User: How does a nanobody grip a helical surface where leucines, valines and alanines lie among charged side chains? The target is a bacterial four helix bundle protein.

Target sequence: MSRDHRKLRVFVLADDLVTTIDTITQQFPVTERFGLQSQLRRAAVSVSCNIVEGSARRSTGEYLNFLNIAAGSASEARYLVELSCRLGFLREEA

Starting nanobody: QVQLVETGGGLVQTGGSLRLSCKASGRTSIIIAMGWFRQAPGKERDFVAKILKYSGFTTYADSVKGRFTISRDNASNMVYLLMNNLKPEDTAVYYCAAMDIIRFLLFLFDAYEYWGQGTQVTVSS

Structure prediction before any mutation:
């Protein structure tokens, strides 16, 4: 089985994405616990899981199929992060 | 949105040591990775080392493994590069770089969006 260095780099980042999202959403208001926080965490897990699964596949075609699924969830997660910034839920440091 | 400022560059003898520092400011909470790159005159910018902001996982270029150590202090938004056993081929401008999760989610691969101004490291024989 051939292992692409790019797949390894993306896998490591995808694995850390869930931790990053969990950490930064801890500061969200309690009123968003089952709203925005929950939705963002779910989208991040979906991105990470599909990248992890695709990275374990041997064929480029299978990898790309999983990456395409991840891209849909990534669009959702990206929107939710940007929305969280606009709503002031992600603190800006001086 | 994110500002990166490098310090710690300078002139050092072969075999010497130097520690570079990078201070991040602005919207740093969504940064997922920070790292160091270097560019010698007339050459392309080369990867040196990176560290994931929250997990602390590190990656090094083969040419610096065992000699360079990247570390972080998230409370101060600082990333460090300790360079030991320096050689003349380490002479370059060293750049701090960062990637946020929005950038990662847009492309689904590691691509750095934020860059510092660079700090010169010169290793004399």
């Amino acid at each position: 089985m051939s292992r692409d260095h790019r797949k390894l780099r993306v896998f490591v980042l995808a694995d850390d994405l869930v931790t990053t999202i969990d950490t930064i959403t801890q500061q969200f208001p309690v009123t968003e616990r089952f709203g925005l926080q929950s939705q963002l965490r779910r989208a991040a897990v979906s991105v990470s899981c599909n990248i992890v699964e695709g990275s374990a596949r041997r064929s480029t075609g299978e990898y790309l199929n999983f990456l395409n699924i991840a891209a849909g969830s990534a669009s959702e997660a990206r929107y939710l992060v940007e929305l969280s910034c606009r709503l002031g839920f992600l603190r800006e440091e001086a | 949105q994110v500002q990166l400022v490098e310090t710690g560059g300078g002139l050092v003898q072969t075999g010497g040591s130097l520690r570079l520092s990078c201070k991040a400011s602005g919207r740093t909470s969504i940064i997922i990775a920070m790292g160091w790159f270097r560019q010698a005159p007339g050459k392309e910018r080369d990867f040196v080392a990176k560290i994931l902001k929250y997990s602390g996982f590190t990656t090094y270029a083969d040419s610096v493994k065992g000699r360079f150590t990247i570390s972080r202090d998230n409370a101060s938004n600082m990333v460090y590069l300790l360079m030991n056993n320096l050689k003349p081929e380490d002479t370059a401008v060293y750049y701090c770089a960062a990637m946020d999760i929005i950038r990662f989610l847009l492309f689904l691969f590691d691509a750095y969006e934020y860059w510092g101004q660079g700090t010169q490291v010169t290793v004399s024989s």

Expert: It has to cover the nonpolar surface while accommodating the charges around it. At the start, the binder's CDR3 lies across the target's Leu13, Leu17, Val81 and a stretch of alanines, with the target's Arg9 and Arg78 alongside. CDR2 meets the target's Asp16, and CDR1 reaches its Glu93.

All structures and binding outcomes here are computed, with no experiment behind them. Numbering runs sequentially along each chain, not by an antibody scheme. Every change is in the binder, and each design is compared with the reference, the best so far.

User: Which direction does affinity move with R27W, S29D and D110V?

Expert: It is predicted to stay put, so the start remains the reference. Trp27 keeps arginine's contact with the target's Cys85 and adds Arg91 and Glu92, while Asp29, like serine, only grazes the target. Val110 trades the target's Arg9 for Leu13. Hydrogen bonds from CDR1 to the target's Glu93 disappear, as does a contact with Thr23, so gains and losses may cancel.

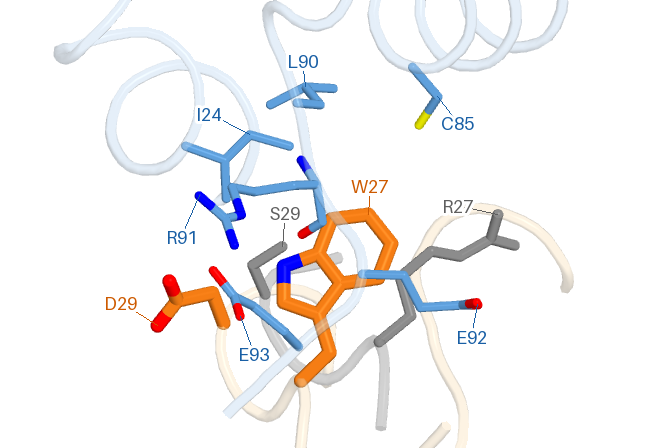
R27W and S29D near the target's Cys85, Arg91 and Glu93, with old side chains gray, new ones orange and target residues blue. Here and below, any dashes link polar atoms that lie close in one sampled model; some don't hold up in repeat predictions, and the text doesn't count them.

User: Is D110Q likely to gain or lose affinity?

Expert: It is predicted to lose a great deal, and is dropped. Asp110 in CDR3 rests against the target's Arg9, but with glutamine the binder finds no reliable placement. Lost charge is a tempting explanation, yet the previous design tolerates uncharged valine here. The contacts leave this unexplained.

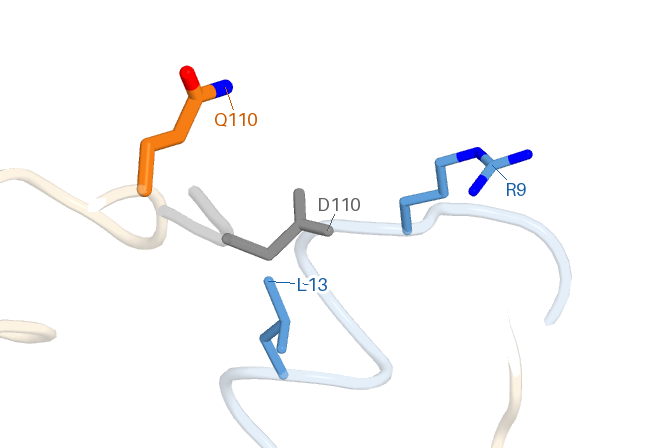
D110Q with the target's Arg9 and Leu13.

User: Can you tell me whether I32L improves or worsens binding?

Expert: It improves predicted binding and becomes the reference. Ile32 in CDR1 touches the target's Leu13, Asp16 and Leu17. Leucine keeps Leu13 and Asp16, and the binder's Thr28 loses its hydrogen bond to Glu93. With no contact gained, the benefit may come from shape: leucine branches farther from the backbone and could sit more comfortably against this helix.

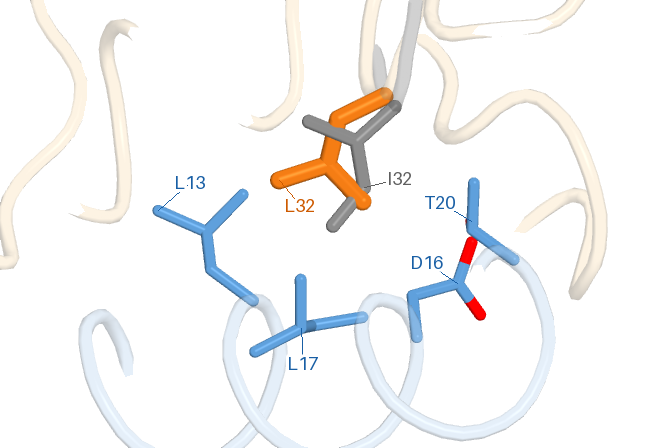
I32L with the target's Leu13, Asp16 and Leu17.

User: Does combining S55N and I101F gain or lose affinity against that reference?

Expert: It loses heavily in the prediction, and neither change is kept. Ser55 in CDR2 hydrogen-bonds to the target's Asp16 through both backbone and side chain, while Ile101 in CDR3 covers the target's Leu17, Thr20 and Val81. Both replacements are larger, and no dependable complex emerges. Either could be crowding its site.

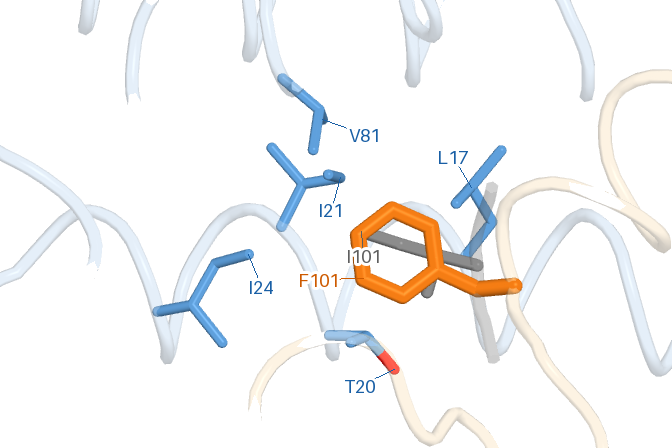
I101F with the target's Leu17, Thr20 and Val81.

User: Tell me whether L105V gains or loses affinity.

Expert: Predicted affinity drops sharply, so leucine stays. Leu105 in CDR3 spans two target helices, touching Leu17 on one and Ala74, Ala77 and Arg78 on the other. With valine, the binding arrangement becomes uncertain. Alanines leave room on a helix surface, and the shorter valine probably cannot reach in to fill it.

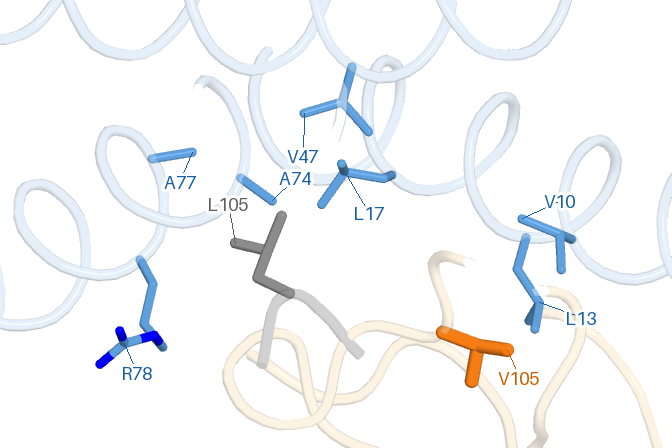
L105V, laid onto the earlier design's pose, with the target's Leu17, Ala74, Ala77 and Arg78.

User: Which way does affinity move with G26Y?

Expert: Downward in the model, so glycine stays. Gly26 in CDR1 forms a backbone-to-backbone hydrogen bond with the target's Glu93. Tyrosine loses it and merely brushes Glu93 and Ala94. Glycine may permit a backbone shape or close approach that the bulky residue cannot.

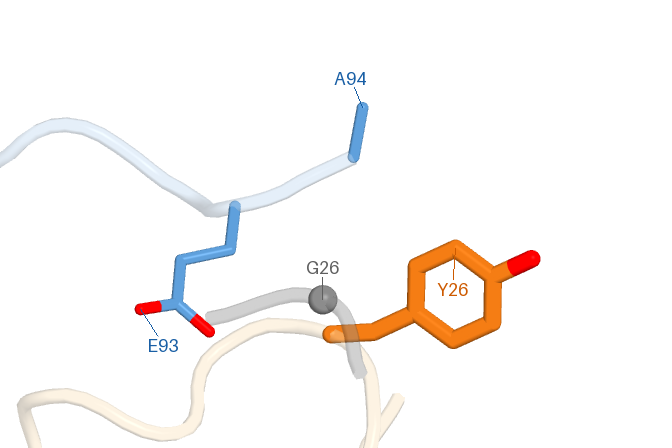
G26Y with the target's Glu93 and Ala94.

User: Assess the likely effect of L32A with F104Y.

Expert: A large loss of affinity is expected, and the pair is discarded. Leu32 lies against the target's Leu13 and Asp16, and Phe104 in CDR3 covers its Leu13, Ala14 and Leu17. The variant has no credible docked position. Alanine removes nonpolar bulk and tyrosine brings a hydroxyl to a greasy patch, so either could be responsible.

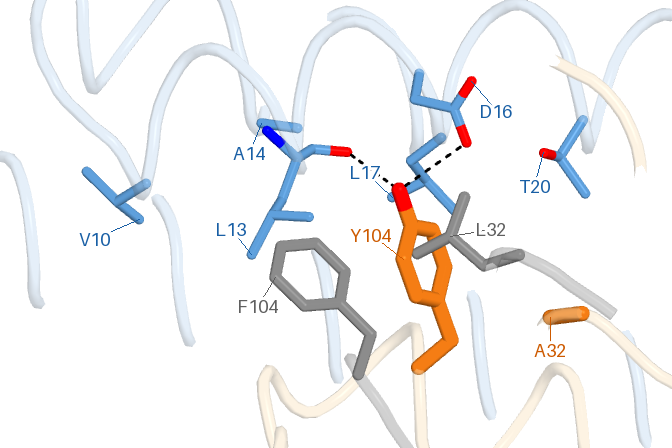
F104Y and L32A with the target's Leu13, Ala14, Asp16 and Leu17.

User: Does L108I improve or worsen binding?

Expert: It greatly worsens predicted binding and is not kept. Leu108 in CDR3 lies over the target's Leu67, Ala70, Ala71 and Ala74, whereas isoleucine makes no lasting contact. The binder's Phe107 takes over Ala70 and Ala71, its Met99 and Asp110 leave Leu13, and its Arg27 loses a salt bridge to Glu92. Branching next to the backbone seems to rearrange the loop, despite the unchanged size.

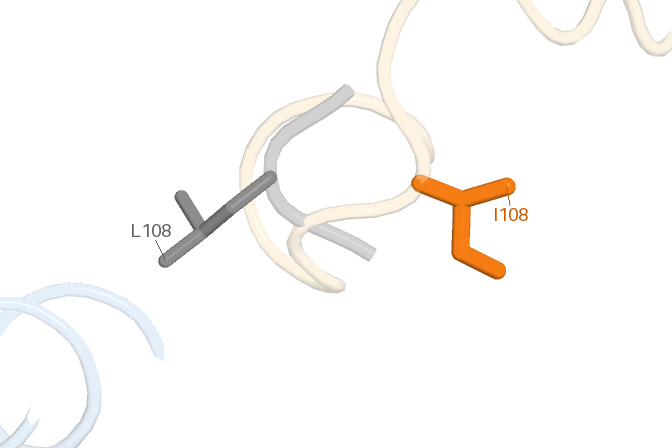
L108I, with the old binder laid onto the new pose and no target residue close enough to draw.

User: Explain whether L32H gains or loses affinity.

Expert: It loses much of its predicted affinity, so Leu32 stays. Histidine keeps the target's Asp16 and adds a hydrogen bond to Thr20, but gives up Leu13. The binder's Leu52 also leaves Val12, and its Tyr54 loses Thr19 and a backbone bond to Asp16. New contacts elsewhere apparently cannot make up for the lost nonpolar fit and disturbed CDR2.

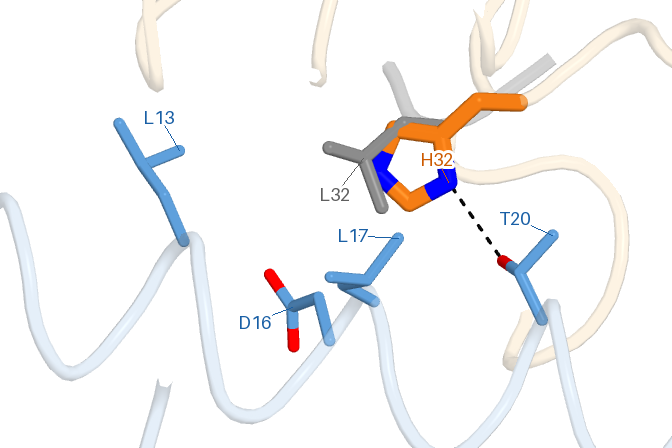
L32H with the target's Leu13, Asp16 and Thr20.

User: Tell me how I102L with F109G fares.

Expert: It gains predicted affinity and becomes the reference. Leu102 in CDR3 touches the target's Arg78 and Val81, as isoleucine does. Phe109 has no stable contact, and its glycine replacement lightly meets the target's Val10 and Leu13. The binder's Leu52 gains Leu13, while its Asp110 loses that contact and Gly26 loses its bond to Glu93. CDR3 may settle better, but neither change can be credited alone.

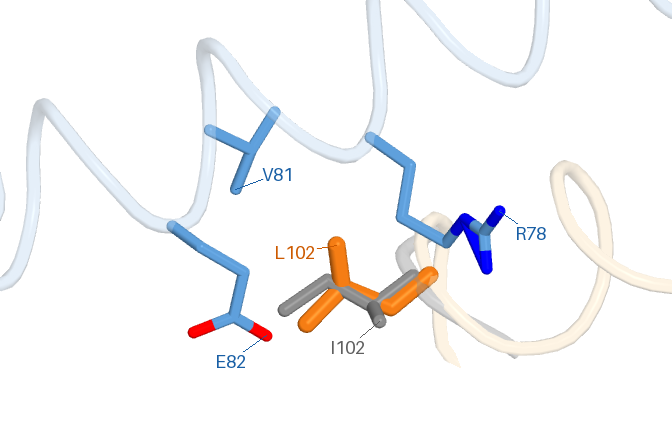
I102L with the target's Arg78, Val81 and Glu82.

User: Which direction does affinity take with I101F by itself?

Expert: Downward, by prediction, so Ile101 stays. The ring keeps the target's Leu17, Thr20 and Val81 and adds Ile21 and Ile24. However, the binder's Leu102 loses Arg78 and its Tyr54 loses Thr23, suggesting that the bulk displaces neighbors. The loss is milder than with S55N included, which hints that S55N contributes there, although the reference differs.

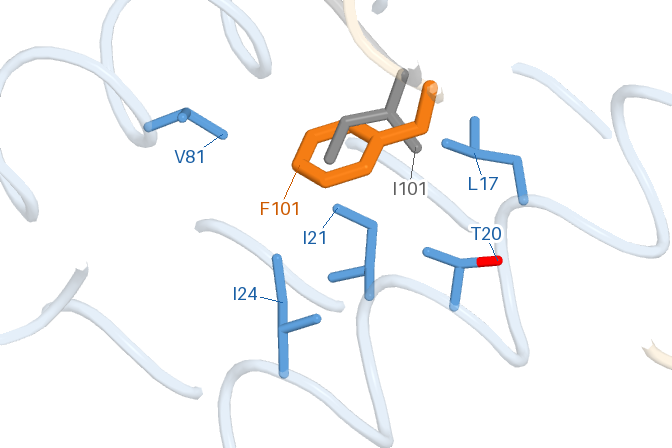
I101F with the target's Leu17, Thr20, Ile21, Ile24 and Val81.

User: Are I30L, A33E and Y54Q together likely to gain or lose affinity?

Expert: They are predicted to gain, and this design becomes the reference. In CDR1, Ile30 only skims the target's Thr20 and Ile24, whereas Leu30 rests on Val81. Ala33 has no steady partner, but Glu33 forms a salt bridge with the target's Arg9, which the binder's Lys50 now also touches. Gln54 keeps tyrosine's contacts with the target's Asp16, Thr19 and Thr20 but loses Thr23. Elsewhere, Leu52 and Leu108 let go of the target's Leu13 and Leu67, respectively. The new charge pair and nonpolar contact are both plausible contributors.

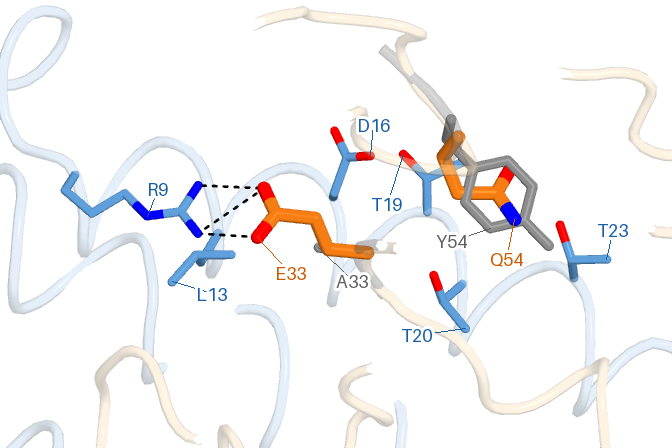
Y54Q and A33E with the target's Arg9, Asp16, Thr19 and Thr20.

User: Do M99L, L106E and D110E improve or worsen binding?

Expert: Neither; they look neutral in the model and are not adopted. These CDR3 positions keep their target partners: Leu13 for residue 99, Arg78 for residue 106, and a salt bridge to Arg9 for residue 110. Glu106 forms no salt bridge despite its arginine neighbor. Glu110 adds the target's Leu13, while the binder's Leu108 loses Ala70 and Ala74.

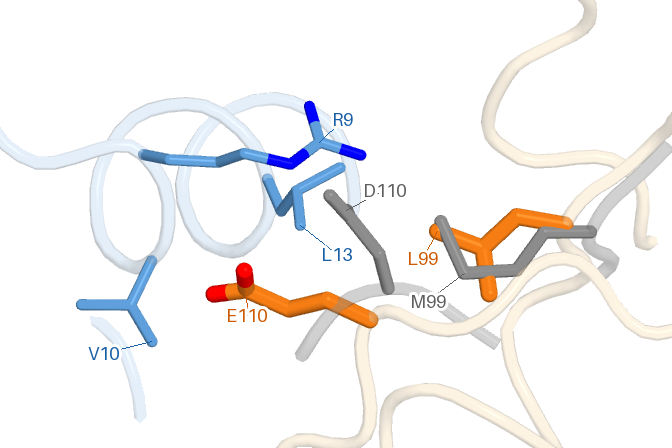
D110E and M99L with the target's Arg9, Val10 and Leu13.

User: Explain what D110G does to affinity compared with the reference.

Expert: Predicted affinity is conserved, and the reference stands. Glycine gives up the salt bridge to the target's Arg9 and only grazes Arg9 and Leu13. That bridge therefore seems dispensable, perhaps because the binder's Glu33 also pairs with Arg9 in the reference.

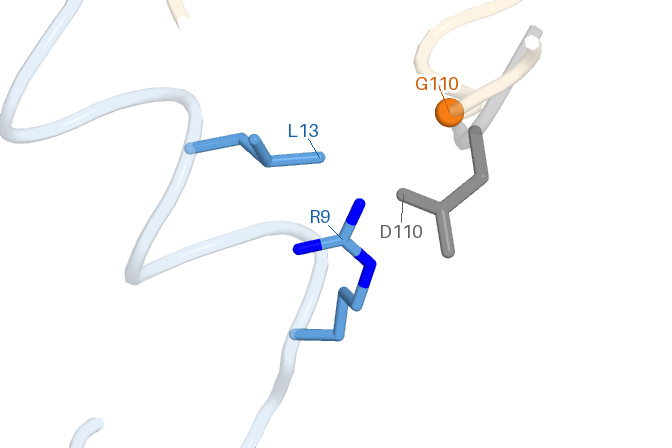
D110G with the target's Arg9 and Leu13.

User: Tell me whether L52M, L102F and L106T gain or lose affinity.

Expert: They lose predicted affinity and are set aside. Met52 in CDR2 keeps the target's Val12 and Asp16 and adds Leu13. Phe102 retains leucine's contacts with the target's Arg78, Val81 and Glu82, but loses the backbone hydrogen bond to Arg78. Thr106 hydrogen-bonds to that arginine where leucine lies against it. A looser fit around Arg78 is possible, though no change is isolated.

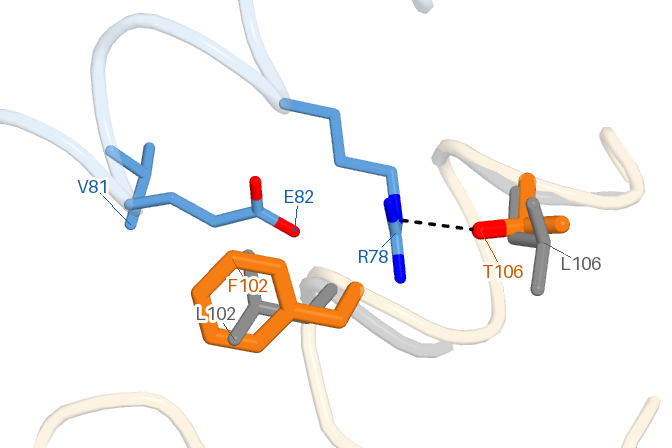
L102F and L106T with the target's Arg78, Val81 and Glu82.

User: Where does affinity move with Q54Y, T58E and M99L?

Expert: Nowhere, according to the prediction, so the reference holds. Tyr54 regains the target's Thr23 and keeps the backbone bond to Asp16, and Leu99 replaces methionine against the target's Leu13. Neither residue at position 58 engages the target, and the binder's Leu108 loses Ala70 and Ala74. Restoring tyrosine without a net cost suggests that Y54Q is not the main source of the earlier gain.

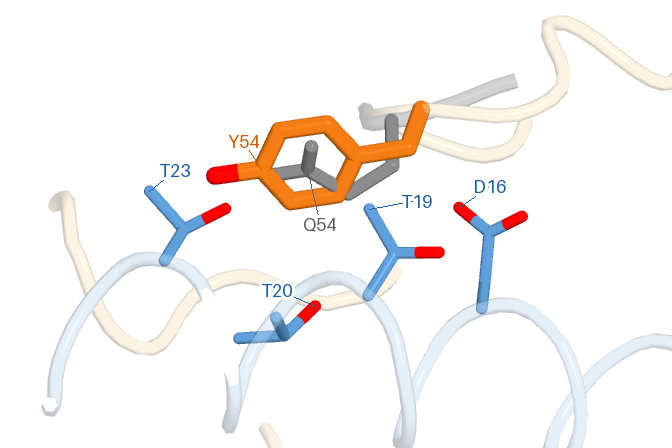
Q54Y with the target's Asp16, Thr19, Thr20 and Thr23.

User: Assess whether L32V with L106F is likely to gain or lose affinity.

Expert: A steep loss is predicted, and both are left behind. Leu32 sits against the target's Leu13 and Asp16, but valine scarcely reaches Leu13 and Thr20. Phe106 keeps leucine's contact with the target's Arg78. The binder's Gln54 loses Thr19 and Thr20, and its Ile101 loses Val81. Shortening residue 32 is the likelier cause given its sensitivity, though L106F may contribute.

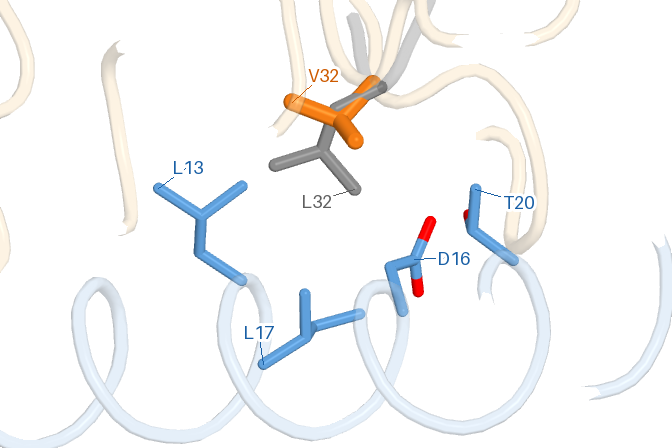
L32V with the target's Leu13, Asp16 and Thr20.

User: Can you tell me whether Q54N improves or worsens binding?

Expert: Neither; it is computed to be neutral, and Gln54 stays. Asparagine keeps the backbone bond to the target's Asp16 and the contact with Thr19, and adds hydrogen bonds to Asp16 and Thr20. The binder's Leu108 loses Ala70 and Ala74. The new bonds may offset that loss, or simply replace bonds to water.

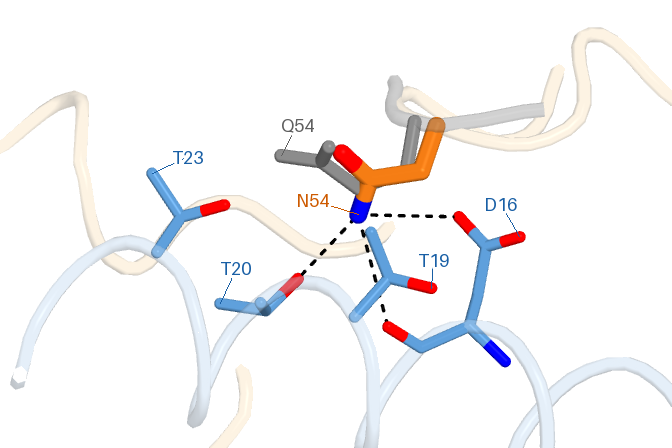
Q54N with the target's Asp16, Thr19 and Thr20.

User: Explain whether L52E, L102G and F104M gain or lose affinity.

Expert: They bring a large predicted loss and are not kept. In the reference, Leu52 meets the target's Val12 and Asp16, Leu102 its Arg78, Val81 and Glu82, and Phe104 its Val10, Leu13, Ala14 and Leu17. The variant settles into no trustworthy pose. Glutamate could repel Asp16, glycine removes a packing side chain, and methionine lacks the broad ring, but their shares cannot be separated.

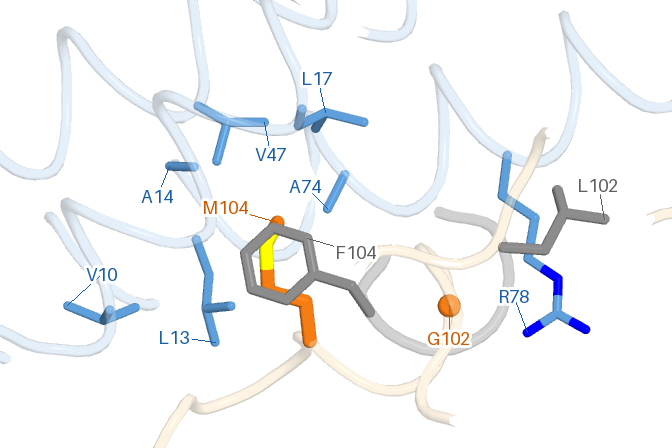
F104M and L102G with the target's Leu13, Leu17 and Arg78.

User: Which design is best overall, and what does this target want?

Expert: The best carries I30L, I32L, A33E, Y54Q, I102L and F109G. Its modelled interface is confident, and its predicted binding is far better than the start's.

Final nanobody: QVQLVETGGGLVQTGGSLRLSCKASGRTSLILEMGWFRQAPGKERDFVAKILKQSGFTTYADSVKGRFTISRDNASNMVYLLMNNLKPEDTAVYYCAAMDILRFLLFLGDAYEYWGQGTQVTVSS

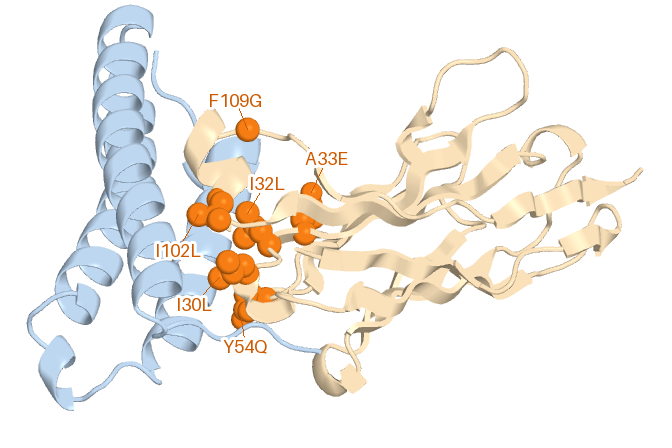
The final complex, with the target pale blue, the binder pale orange and side chains that differ from the start as orange spheres.

The predictions favor closely fitted nonpolar side chains at the center. The clearest preferences are for leucine at binder position 32 against the target's Leu13, at 105 between its Leu17 and Ala74, and at 108 over its alanines. Isoleucine suits 101 better than phenylalanine. Leu52, Leu102 and Phe104 extend this surface, although their replacements come only in combinations.

Around that center, the favored design pairs Glu33 with the target's Arg9, sets Leu30 on Val81, and hydrogen-bonds to Asp16 through Ser55 and the backbone of residue 54. Binder positions 54 and 99 allow some variety, as does 110, apart from glutamine.

The predictions argue against shortening the central leucines, branching near the backbone at 108, placing histidine at 32, or putting large rings at 26 or 101. They favor shape over added contacts, especially where a new contact displaces its neighbors.